# Side-chain swaps in a minibinder for a bacterial PqqD family protein

The target, a bacterial PqqD family protein: MAKENIYRKKDEIVARKIADETILVPIRGKLADMQRIFSLNPVADFIWTQLEKETPVEKILSLMIDEFDVEEKKAEEDLLELIDDFLTENLIEKVA

The starting binder: KILKYRFYKFMLIFDLKEILELFKNFDFEDFKKQLKKFVKRIAKENGVVLEEELTEEHAEAIIEVLKDILEVYEKKGEDDEEVEELREFFRKNQ

Folding the sequences together gives this model.
């Protein structure tokens, strides 16, 4: 996964922020067909917020290091893992 | 670098069908208790121990999201059985 890649949030996701966390529900079809509610912890919520601005992955990593008490290597591994999770759950898409 | 970096699972996943089954089996007060237990169970299965306050906040947020979902489907004109059940549940417990 290249660090210059840009991702954006998919449409029709209901979100409710509570304290430092966020609950997401993608609206996909009828209510009977919906399957999952996602809870993002504060780090995931921070990353999720940056995706609204179409920020490159490498810039998101820089912002994480500035915002949290984390080593760069750990932050990078976690960021790439979370991006992959968001892609797997169809919450984000690669920008052309 | 002010904020603490939490090492636990970044994203928890809750099965909506399990939450909807809680509607069917419990009145609102018991539903809230069961939802909190459900939240704690999912967190524990992912290696996370949620403190009581955060468990409560998650349960409350899920309830508010369900209300938001109801509004979305009502505006779309969706009127299936699940939407009606959700509407009736909140009507009875307001």
């Amino acid at each position: 996964m290249a660090k210059e890649n840009i991702y954006r949030k998919k449409d029709e996701i209901v979100a409710r922020k509570i304290a430092d966390e966020t609950i997401l529900v993608p609206i996909r079809g009828k209510l009977a067909d919906m399957q999952r509610i996602f809870s993002l912890n504060p780090v995931a919520d921070f990353i999720w917020t940056q995706l609204e601005k179409e920020t490159p992955v490498e810039k998101i990593l820089s912002l994480m290091i500035d915002e949290f008490d984390v080593e760069e290597k750990k932050a990078e591994e976690d960021l790439l893992e979370l991006i992959d999770d968001f892609l797997t759950e169809n919450l984000i898409e690669k920008v052309a | 670098k002010i904020l603490k970096y939490r090492f636990y699972k970044f994203m928890l996943i809750f099965d909506l069908k399990e939450i909807l089954e809680l509607f069917k089996n419990f009145d609102f007060e018991d539903f809230k208790k069961q939802l909190k237990k459900f939240v704690k169970r999912i967190a524990k299965e992912n290696g996370v121990v949620l403190e009581e306050e955060l468990t409560e906040e998650h349960a409350e947020a899920i309830i508010e999201v369900l209300k938001d979902i109801l509004e979305v489907y009502e505006k779309k004109g969706e009127d299936d059985e699940e939407v009606e059940e959700l509407r009736e549940f909140f009507r009875k417990n307001q």

All structures and outcomes here are computed predictions, not laboratory measurements.

## Round 1: V65L

V65L was predicted to be harmless, but no improvement on the starting design. In the binder's third helix, valine lay against target R16, I23 and V25. The longer leucine also reached target V14 and A15, while binder Y8 lost its hydrogen bond to target E21. The starting design remained the running best.

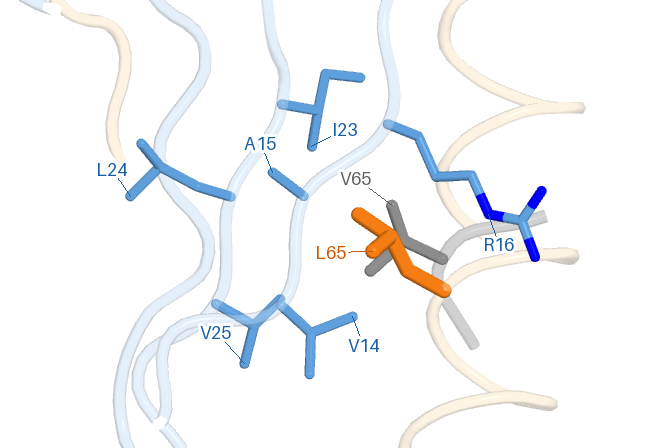
V65L near target V14, A15, R16, I23 and V25, with the old side chain gray, the new one orange and target residues blue. Here and below, any dashes link polar atoms that lie close in one sampled model; the text counts only contacts that most of the models share.

## Round 2: Y5H/K17E

Y5H/K17E left the score essentially level and was not kept. In the binder's N-terminal loop, Y5 had rested on target V43, F68, V70 and K74 and hydrogen-bonded to D69 and D78. The smaller histidine lay against target P42 instead, suggesting that the tyrosine's contacts were dispensable. Binder position 17 only grazed the target with either charge.

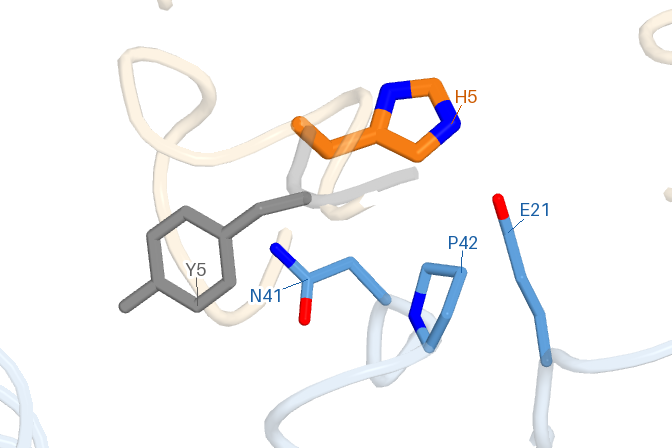
Y5H near target E21, N41 and P42, with the old binder laid onto the new pose.

## Round 3: K1Q/K9R

Predicted binding hardly changed with K1Q/K9R, and the running best stood. Binder K1 had only brushed the target, and glutamine made no lasting contact. Arginine preserved the charge at binder position 9 but lost the backbone hydrogen bond to target N41. The salt bridge from binder R6 to target E21 also went, at no evident cost.

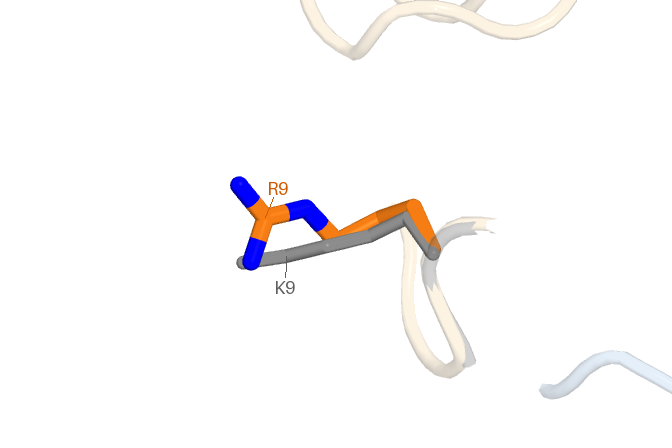
K9R, with no target residue close enough to be drawn.

## Round 4: F14Y/L16E

F14Y/L16E was predicted to weaken binding severely and was discarded. Binder F14 had paired backbones with target I37, while binder L16 did so with Q35 and nestled against M34 and I37. The variant could not be placed reliably on the target. Burying a charged glutamate beside those nonpolar side chains may have been costly, although the tyrosine's added hydroxyl could share the blame.

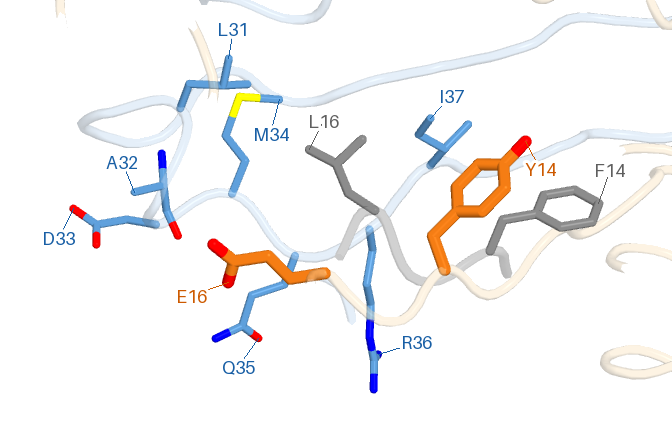
L16E and F14Y near target M34, Q35, R36 and I37, with the variant laid onto the earlier design's pose.

## Round 5: F10Y

By the score, F10Y was neither superior nor inferior, and it was dropped. The binder's ring traded packing against target N41, V43 and D78 for contact with L82. Its backbone hydrogen bond to target N41 survived, and perhaps mattered more than the ring's exact placement.

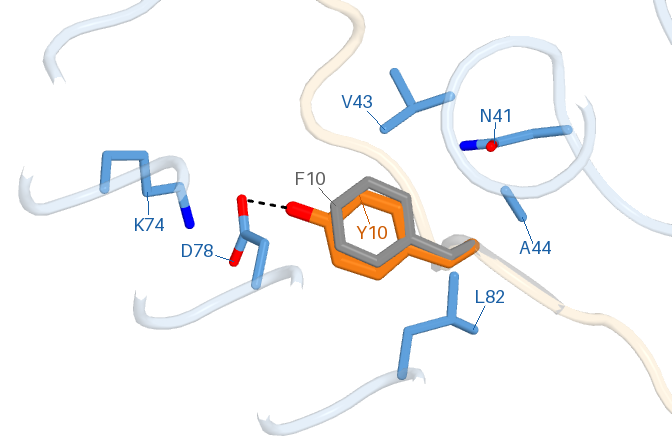
F10Y near target N41, V43, D78 and L82.

## Round 6: F7Y

F7Y left the modelled interface about as good as before and was not adopted. Binder F7 had no persistent partner, and tyrosine merely skimmed target K74 and D78. Neighbouring binder R6 and Y8 let go of target E21, another sign that this loop could rearrange cheaply.

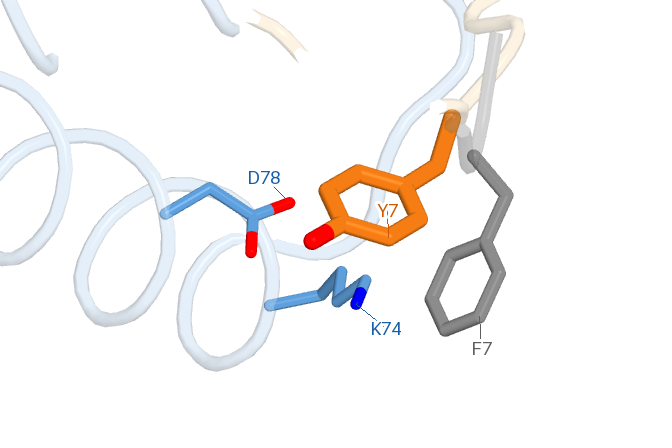
F7Y beside target K74 and D78.

## Round 7: L3K/Y8F/E82Y

L3K/Y8F/E82Y was predicted to be harmless without being helpful, so the running best stayed. Binder K3 added a salt bridge to target E67, whereas F8, lacking a hydroxyl, gave up the hydrogen bond to target E21. In the binder's fourth helix, Y82 met target L31 and A32 just as glutamate had. Gains and losses may have cancelled, or each may have been minor.

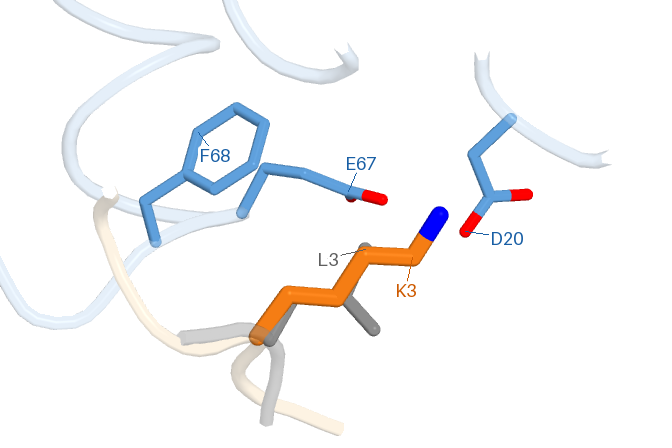
L3K near target D20, E67 and F68.

## Round 8: F38I/L50K/V65L

With F38I/L50K/V65L the modelled interface improved, and this variant became the running best. Binder L65 spread across target V14, A15, R16, L24, V25 and I37, while binder H58 and I62 met target I23. Binder positions 38 and 50 had no stable target contact before or after. Since V65L alone had been neutral, the other swaps may have helped indirectly through the binder's fold, but neither was tested separately.

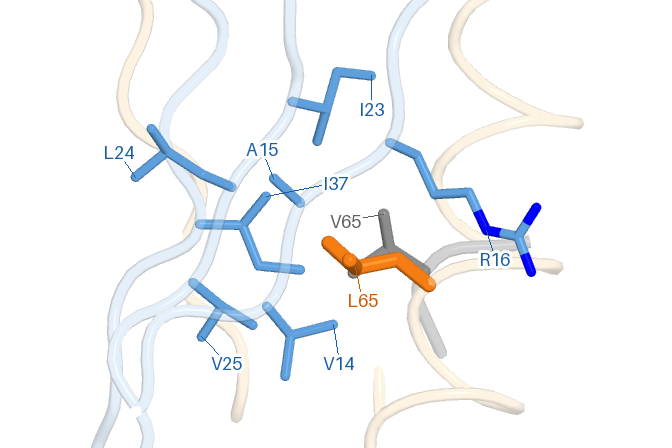
V65L among target V14, A15, R16, L24, V25 and I37.

## Round 9: K1N/Y8T

K1N/Y8T was predicted to strengthen binding and was carried forward. Binder K1 had scarcely reached target E67, whereas N1 made a backbone hydrogen bond to D69. Binder T8 retained the tyrosine's backbone bond to target N41. Binder F7 now settled against target E21 and S39, and binder Y5 moved from target F68, V70 and D78 toward P42. A better-seated loop could explain the gain, though neither swap can be credited alone.

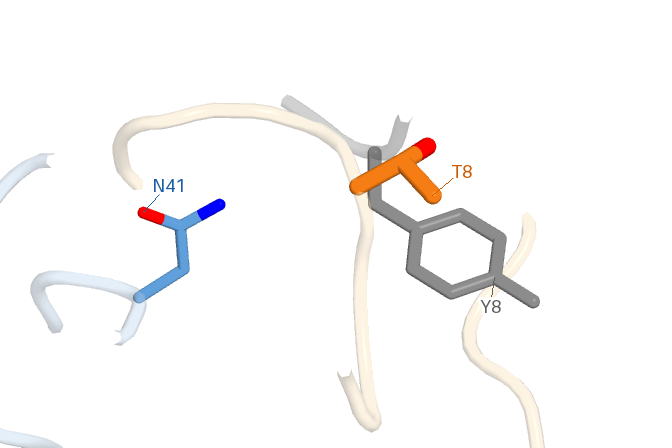
Y8T beside target N41.

## Round 10: L16A

L16A proved superior by the score and gave the next running best. In the binder's first helix, alanine kept the backbone hydrogen bond to target Q35 and the packing against M34, Q35 and I37, and it added R36. Binder L20 also reached target M34. The small methyl group probably let the helix sit closer to the target.

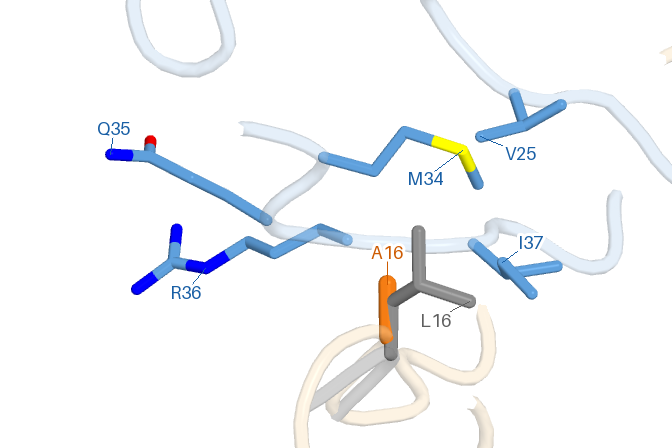
L16A against target M34, Q35, R36 and I37.

## Round 11: A16I/I62F

The modelled interface deteriorated sharply with A16I/I62F, which was rejected. Binder I16 still bonded to target Q35 but lost R36 and I37. In the third helix, binder F62 touched target I37 in place of I23, and farther away binder F7 lost its hold on target S39 and N41. The β-branched isoleucine, the bulky ring or both may have crowded the region around target I37.

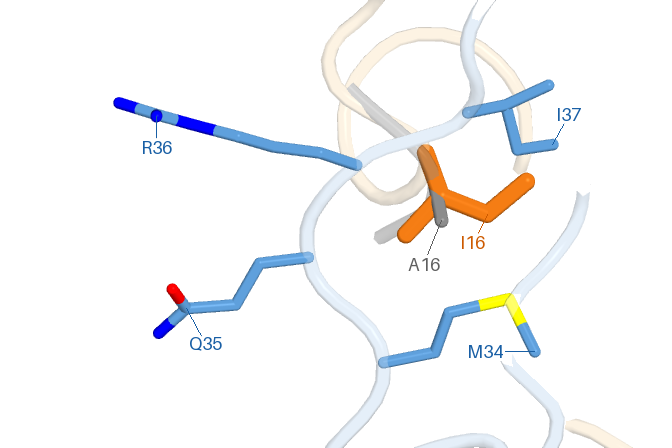
A16I near target M34, Q35, R36 and I37.

## Round 12: F10Y

On the current running best, F10Y was predicted to make little difference and was set aside. The tyrosine kept its backbone bond to target N41 and its packing on V43, D78 and L82, lost E81, and hydrogen-bonded to D78. That new bond may only have repaid the cost of stripping water from its polar partners.

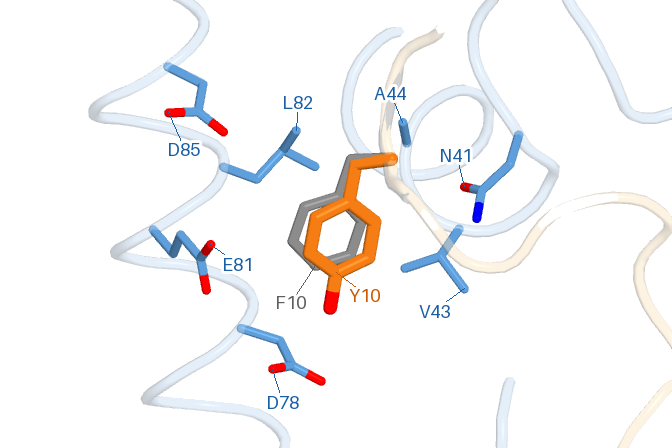
F10Y near target N41, V43, D78, E81 and L82.

## Round 13: F7Y/F10Y

F7Y/F10Y scored about level with the running best and did not replace it. Binder Y7 formed hydrogen bonds to target S39 and the backbone of L40 and N41, and binder Y10 again bonded to target D78. Binder T8, however, lost its bond to target N41, so the polar network was partly just redistributed.

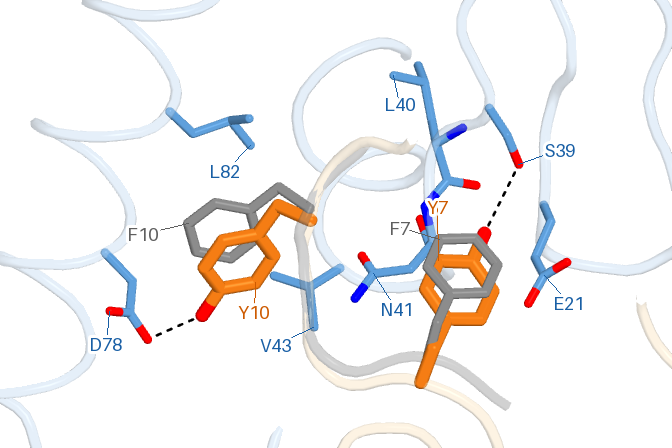
F7Y and F10Y near target E21, S39, L40, N41 and D78.

## Round 14: K9V

K9V was predicted to be very harmful and was not kept. Lysine had made a backbone hydrogen bond to target N41. Valine instead tucked against target V43, A44, D78 and L82, largely the surface that binder F10 had occupied, while binder F7 shifted to target V43, M64 and F68. Arginine had lost the same bond harmlessly in round 3, so the likelier cause was a nonpolar side chain pulling the loop out of register.

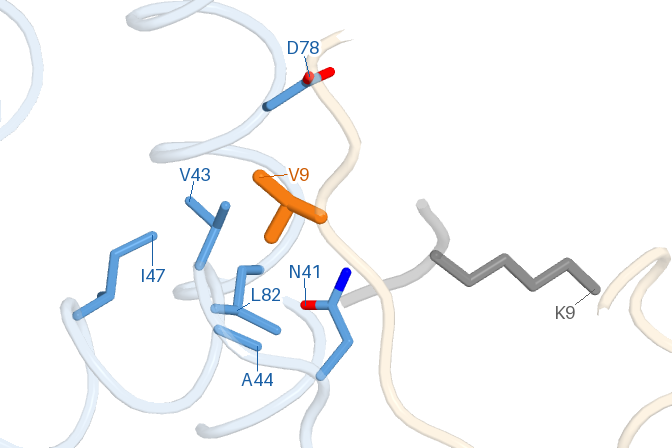
K9V near target V43, A44, D78 and L82, with the old binder laid onto the new pose.

## Round 15: I2N/K9V

I2N/K9V was inferior by the score, and the running best was unchanged. Binder V9 took up the same site as in round 14, and binder F7 again moved to target V43 and F68. Binder position 2 stayed clear of the target, so the contacts did not explain why the loss was milder than with K9V alone.

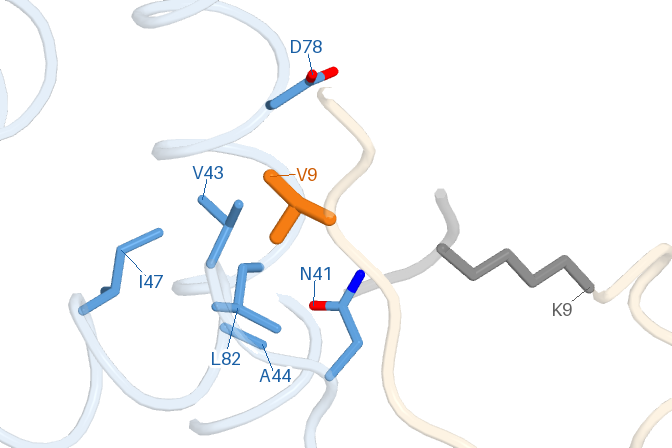
K9V in the I2N/K9V variant near target V43, A44, D78 and L82, with the old binder laid onto the new pose.

## Round 16: F7Y/F10Y/V72A

F7Y/F10Y/V72A neither strengthened nor weakened predicted binding appreciably and was not retained. The binder's tyrosines behaved much as in round 13. Shortening binder V72 all but removed its packing on target I27, whose backbone gained a hydrogen bond from binder K76, possibly in compensation.

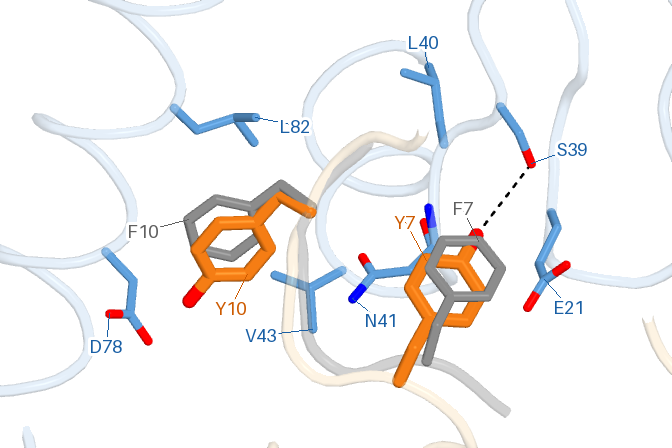
F7Y and F10Y in the variant with V72A, near target E21, S39, N41 and D78.

## The resulting design

The overall best came from round 10 and carried K1N/Y8T/L16A/F38I/L50K/V65L. It was far superior to the start by the score, and its interface was predicted with confidence.

Its sequence: NILKYRFTKFMLIFDAKEILELFKNFDFEDFKKQLKKIVKRIAKENGVVKEEELTEEHAEAIIELLKDILEVYEKKGEDDEEVEELREFFRKNQ

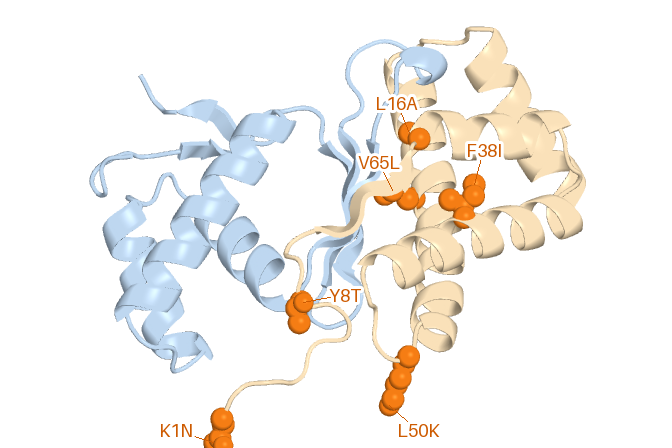
The final complex, with the target pale blue, the binder pale orange and the side chains that differ from the start as orange spheres.

## What this target wants from a binder

The predictions favor a binder whose backbone pairs along the target's strand and its flanking loops, with binder positions 10, 12, 14 and 16 bonding to target N41, S39, I37 and Q35. Nonpolar side chains accompanied this pairing, including binder M11 against target F38, L40 and F86. Alanine was preferred to leucine at binder position 16. Position 9 suited a long, basic residue, and positions 7 and 10 accepted either phenylalanine or tyrosine.

The models also favor aliphatic residues at binder positions 62, 65 and 69, covering target V14, I23, V25 and I27, with binder L20, Y73, V83 and L86 around target L31. Salt bridges from binder D68 and K76 to target R16 and E12 bordered this surface, though their worth was never tested.

The predictions argue most directly against valine at binder position 9. They also disfavor added charge, polarity or bulk near target I37, as in F14Y/L16E and A16I/I62F, although those swaps were tried only in pairs. Extra side-chain hydrogen bonds and a new salt bridge in the binder's N-terminal loop brought no predicted gain.